Researcher: The site on this plasminogen kringle domain from Notamacropus eugenii is made of loops that mix nonpolar side chains, charges and exposed backbone. How does a minibinder cover such a surface while making up for the water it displaces from polar groups?

The target is: DCKSGNGRNYRGTLSKTKSGITCQKWSDLSPHVPNYAPSKYPDAGLEKNYCRNPDDDVKGPWCYTTNPDIRYEYCDVPEC

The starting binder, of 85 residues, is: SLLLEALLRKMIEALEAGNYKALGKNVKAAIAIVKTKEDAELAYDVLKDQLEEFEAEGEENAADIADNIVEHFEEKIEEFEEAEQ

In silico complex, binder last:
Amino acid sequence: DCKSGNGRNYRGTLSKTKSGITCQKWSDLSPHVPNYAPSKYPDAGLEKNYCRNPDDDVKGPWCYTTNPDIRYEYCDVPEC
Amino acid sequence: SLLLEALLRKMIEALEAGNYKALGKNVKAAIAIVKTKEDAELAYDVLKDQLEEFEAEGEENAADIADNIVEHFEEKIEEFEEAEQ
Repeated sequence: DCKSGNGRNYRGTLSKTKSGITCQKWSDLSPHVPNYAPSKYPDAGLEKNYCRNPDDDVKGPWCYTTNPDIRYEYCDVPEC
Repeated sequence: SLLLEALLRKMIEALEAGNYKALGKNVKAAIAIVKTKEDAELAYDVLKDQLEEFEAEGEENAADIADNIVEHFEEKIEEFEEAEQ
């Protein structure tokens, strides 16, 4: 349950952000309507509310947050 | 319904403005009040037309977001159709 590089291939089960906010499910539209949704990016591993890196972000895996005031945050996924 | 039509209009305005906070609120409200197949079909039709406009204008990000909302209501239509069996 760790990442290599920027974590684009991370498929672990961490589901909260670095600040402790629970991730929104990738298939949900609320509180935030996603750009990156499972139907659009079926190979990106956008399962449940797990931290993922569908856009190859150099800062690593992230998620939309369940806090309506914070659209997304990075997750603190450890390096392998 | 008049409330749903108003929410859809606000969703389109939010999409055009890139106002994701307003979009999220309006989408949540619209999902909560869609109770019938006819409601879901209205939402689908309105948002699908707007999606096609975004695609024609080359507004890729707005189109992607709109498409995700359209897919939600498409799924709701299927759910209502299954309940009619």

Modeller: It presents helices 2 and 4 to those loops. All structures and binding effects here are model predictions, so experiments might show something different.

Researcher: With the starting binder as the current lead, describe the predicted binding consequence of D67E.

Modeller: None. The binder's D67, on helix 4, forms a salt bridge with the target's K40. Glutamate keeps the charge, but its placement is too uncertain to say whether the bridge survives. D67 stays.

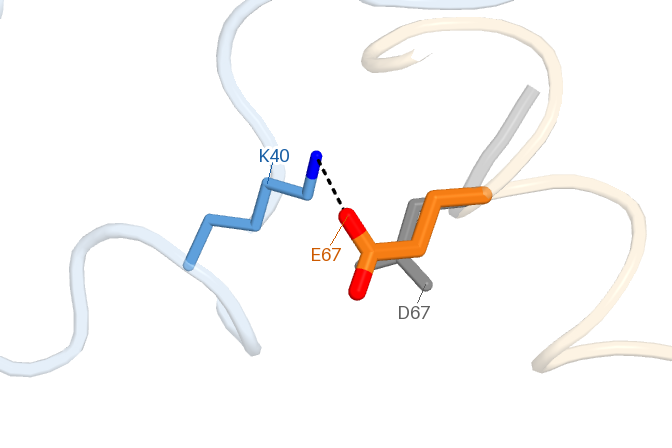
D67E beside the target's K40, with the old side chain gray, the new one orange and the target blue. Dashes in these pictures mark polar contacts in a single prediction; the discussion ignores those that don't recur across predictions.

Researcher: Does E71Y leave predicted binding intact?

Modeller: Yes, essentially untouched. On helix 4, a hydrogen bond to the target's S39 gives way to tyrosine resting against that serine. Contacts added elsewhere with the target's D69 and K40 bring no net benefit, so E71 stays.

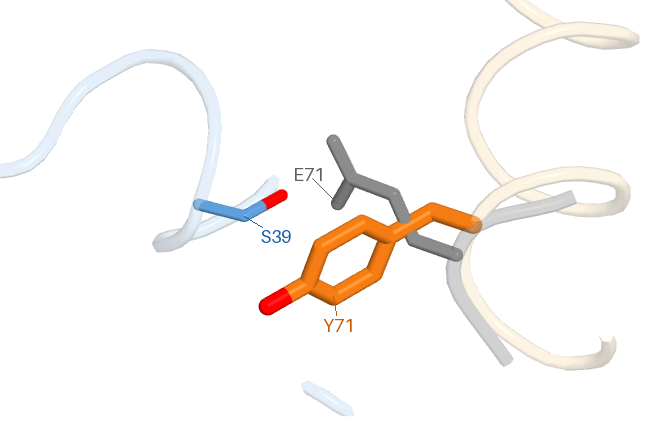
E71Y with the target's S39.

Researcher: Is V27E an improvement or a regression?

Modeller: A predicted regression. V27, on helix 2, lies against the target's L29 and V33. The variant cannot be placed reliably, but a charge probably suits those nonpolar neighbours poorly.

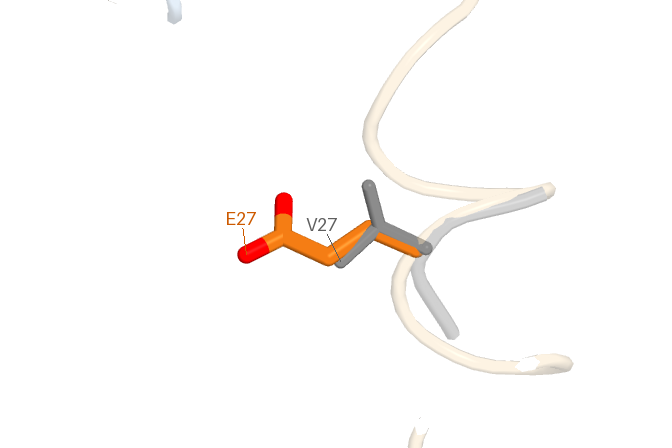
V27E, with the old binder overlaid on the new pose and no target residue near enough to draw.

Researcher: What is expected of D64Q?

Modeller: Improvement. D64, on helix 4, only grazes the target's K40 and Y41. Glutamine hydrogen-bonds to the target's N35 backbone and Y41, probably helped by its longer reach and ability to donate hydrogen bonds. The binder's N68 also gains a bond to the target's K40. This becomes the current lead.

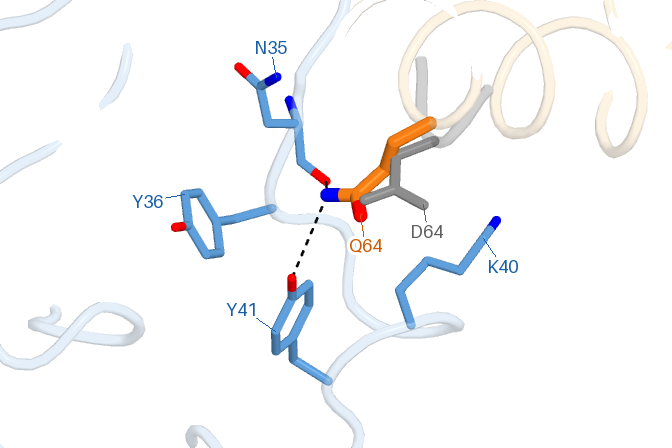
D64Q with the target's N35, Y36, K40 and Y41.

Researcher: Does binding survive D67G intact?

Modeller: No, it is predicted to suffer. Glycine gives up the packing and salt bridge with the target's K40, and the binder's N68 and E71 lose their bonds to that lysine too. Leaving it short of partners is the likely cost.

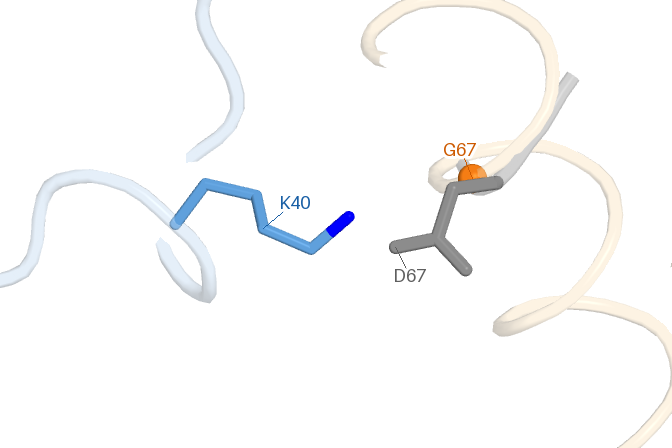
D67G with the target's K40.

Researcher: Are N61D, Q64D, D67S and E82A together an improvement or a regression?

Modeller: Neither; the variant is predicted to perform on par and is set aside. Binder positions 61 and 64 lose their hydrogen bonds to the target's N35 and Y41. However, D64 takes over a salt bridge to the target's K40, and S67 hydrogen-bonds to it, which may compensate. Position 82 has no lasting target contact either way.

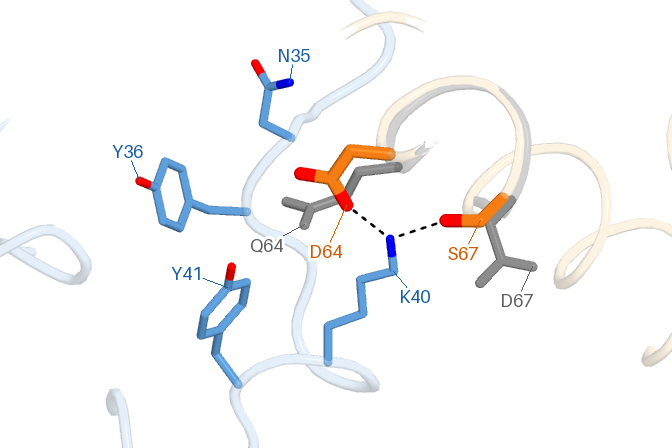
Q64D and D67S with the target's N35, Y36, K40 and Y41.

Researcher: Give me a verdict on the computed effect of E71D.

Modeller: None. The shorter acid keeps the salt bridge to the target's K40 but loses the hydrogen bond to its S39. The current lead retains E71.

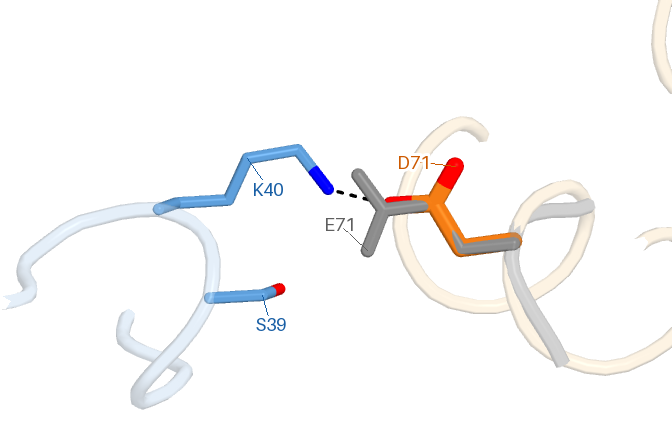
E71D with the target's S39 and K40.

Researcher: Does combining E5R, G24N, N68V and E82A leave binding intact?

Modeller: Yes, and predicted binding improves greatly. On helix 2, G24 only brushes the target's P31, whereas N24 hydrogen-bonds to the backbone of the target's P31 and V33 and rests against its H32. On helix 4, N68V trades hydrogen bonds to the target's P34 backbone and K40 for nonpolar contact with its P34 and A37. Binder positions 5 and 82 make no stable contact. This variant cannot apportion the credit, and all four mutations enter the current lead.

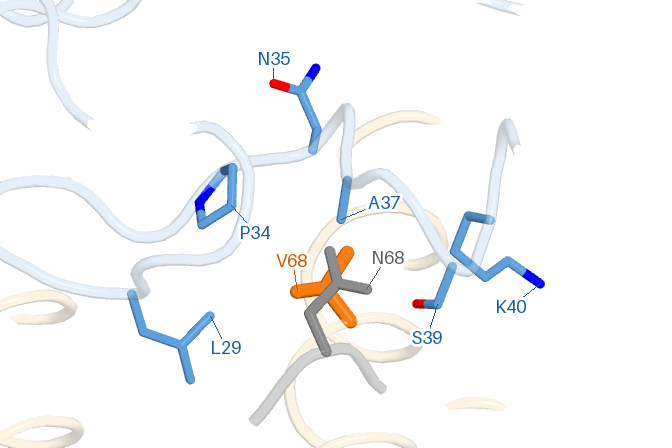
N68V with the target's L29, P34, N35, A37, S39 and K40.

Researcher: Is N24L a gain or a setback against the current lead?

Modeller: A large predicted setback, with no dependable pose. Leucine is similar in size to asparagine, but its side chain cannot hydrogen-bond to the target's P31 and V33 backbone, which suggests that the amide matters.

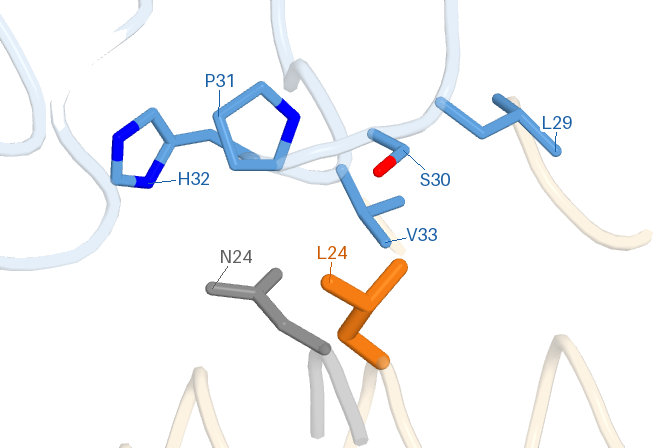
N24L with the target's loop from L29 to V33.

Researcher: Sum up the prediction for N24G, N61D, Q64D and D67S together.

Modeller: A steep decline. The binder loses hydrogen bonds to the target's P31, V33, N35 and Y41, while D64 and S67 engage the target's K40. The three helix 4 mutations were tolerated in the earlier combination, so losing N24 is the likeliest cause, although the background differs.

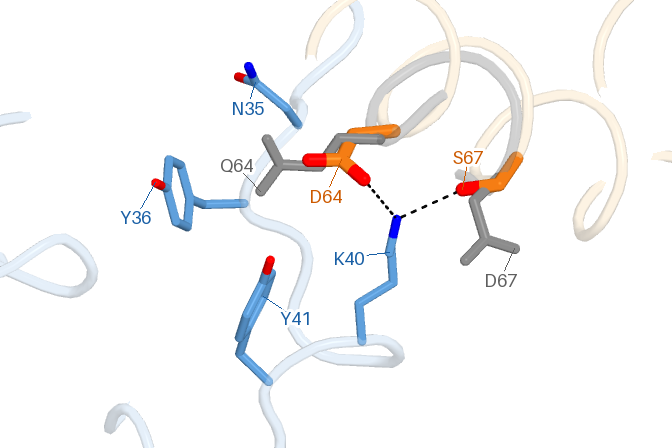
Q64D and D67S in this variant, with the target's N35, Y36, K40 and Y41.

Researcher: Does K21R preserve modelled binding?

Modeller: Yes, at about the same level. In the current lead, K21 on helix 2 has no stable partner, while arginine forms a salt bridge with the target's D69. Elsewhere, a bridge to the target's K40 appears and a bond to its N35 backbone disappears. The changes may cancel, and K21 stays.

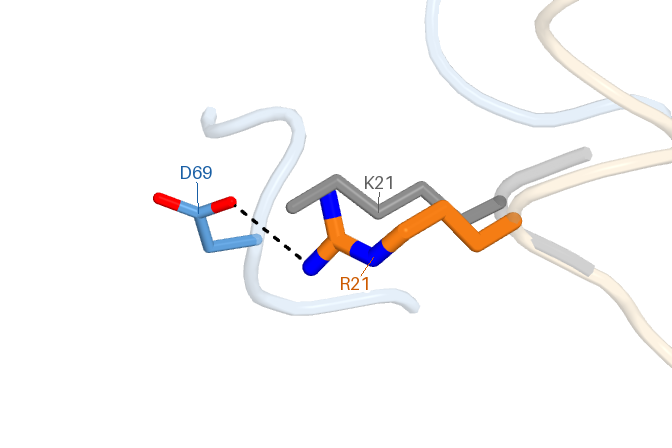
K21R with the target's D69.

Researcher: Does Y20W improve on the current lead or fall behind?

Modeller: It is predicted to fall behind. Y20, on helix 2, leans on the target's R71, and tryptophan touches both that residue and the target's V33. Despite other gains, the binder's I65 loses contact with the target's N35, so the larger ring may shift the fit.

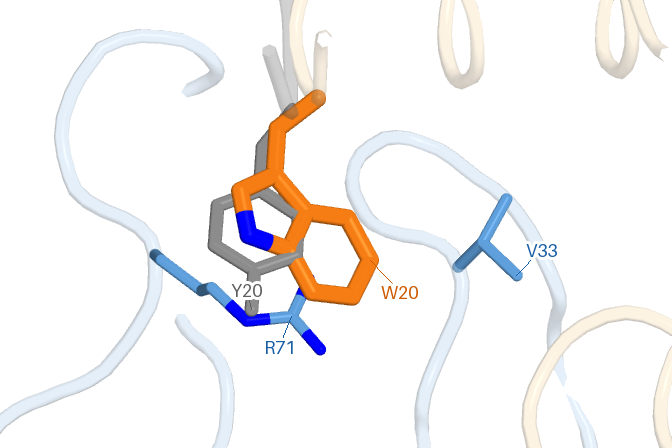
Y20W with the target's V33 and R71.

Researcher: What is the forecast for K28Y?

Modeller: Decline. K28, on helix 2, scarcely reaches the target's S30. Tyrosine lies against the target's S30 and P31 and hydrogen-bonds to its P31 and H32 backbone. But the binder's L23, N24 and I31 all lose packing on that loop, so the new contacts may displace more useful ones.

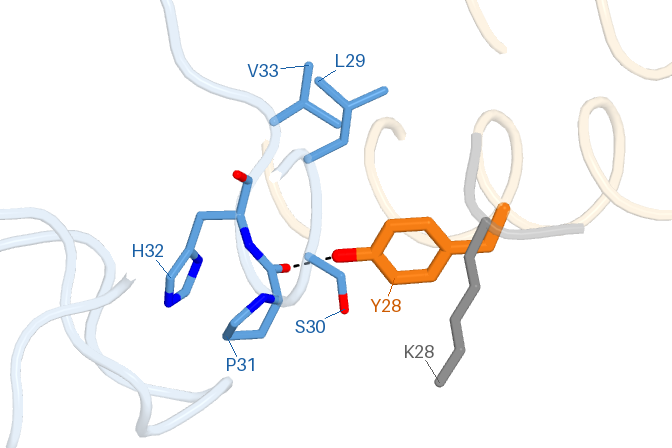
K28Y with the target's loop from L29 to V33.

Researcher: On the current lead, does E71D leave binding intact?

Modeller: Yes, and it slightly improves predicted binding, so it is kept. Here E71 only hydrogen-bonds to the target's S39, while aspartate holds that bond and adds a salt bridge to the target's K40. Earlier, glutamate already made both, which may explain why the same mutation brought nothing then.

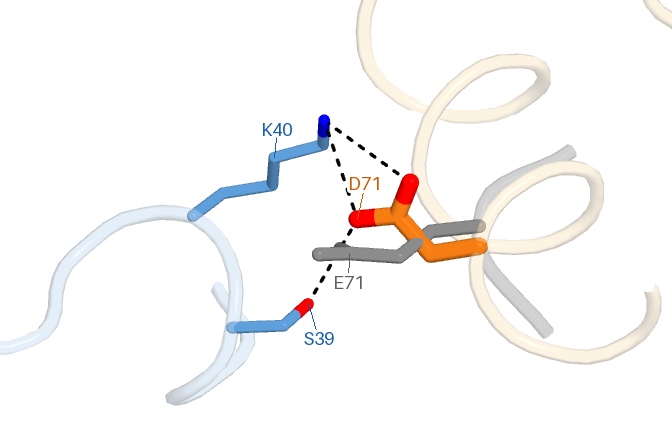
E71D in this background, with the target's S39 and K40.

Researcher: Is N61T an improvement or a regression?

Modeller: A predicted improvement, and it joins the current lead. Both side chains, on helix 4, merely skim the target's N35, so direct contact does not explain it. The effect may be indirect: the binder's Q64 gains a hydrogen bond to that asparagine and D71 settles against the target's K40, though the binder's I31 leaves the target's L29.

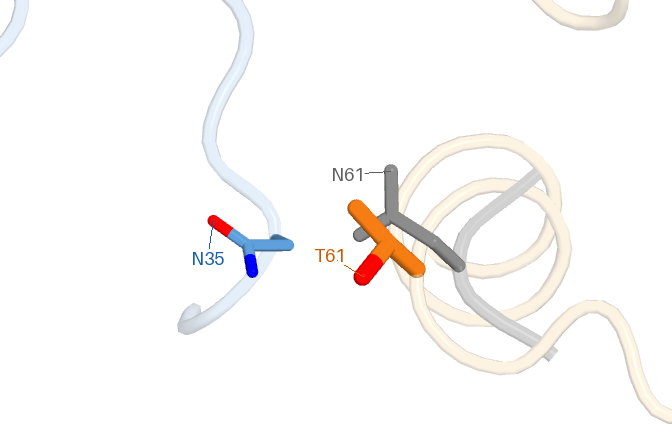
N61T with the target's N35.

Researcher: Which design comes out best overall?

Modeller: The one carrying E5R, G24N, N61T, D64Q, N68V, E71D and E82A. It is predicted to bind far better than the start, with a confidently modelled interface.

Its sequence is: SLLLRALLRKMIEALEAGNYKALNKNVKAAIAIVKTKEDAELAYDVLKDQLEEFEAEGEETAAQIADVIVDHFEEKIEEFEAAEQ

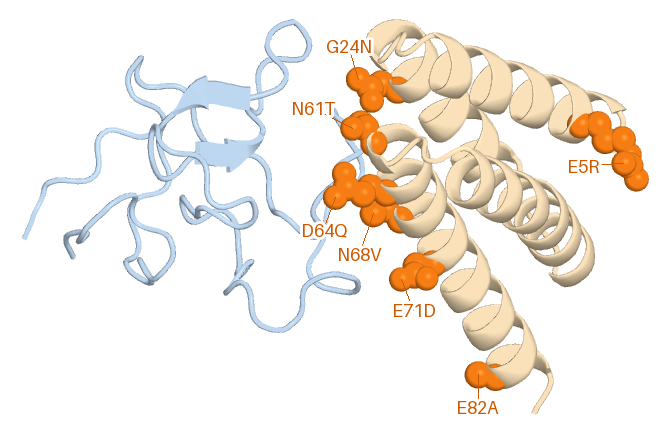
The final complex, with the target pale blue, the binder pale orange and side chains that differ from the start as orange spheres.

Researcher: What does this target want from a binder?

Modeller: The predictions favor amides that hydrogen-bond to its loops: N24 for the target's P31 and V33 backbone, and Q64 for its N35 and Y41. They favor nonpolar side chains alongside, with the binder's L23, V27, I65 and I69 around the target's V33. The binder's V68 covers the target's P34 and A37, though its contribution is never isolated. Aspartates at binder positions 67 and 71 suit the target's K40, threonine is preferred at 61, and the binder's Y20 and H72 rest on the target's R71 and L29 respectively.

They disfavor an acid at binder position 27, glycine at 67, losing the amide at 24, tryptophan at 20 and tyrosine at 28. Those larger rings suggest that an added contact should be weighed against the packing it disturbs.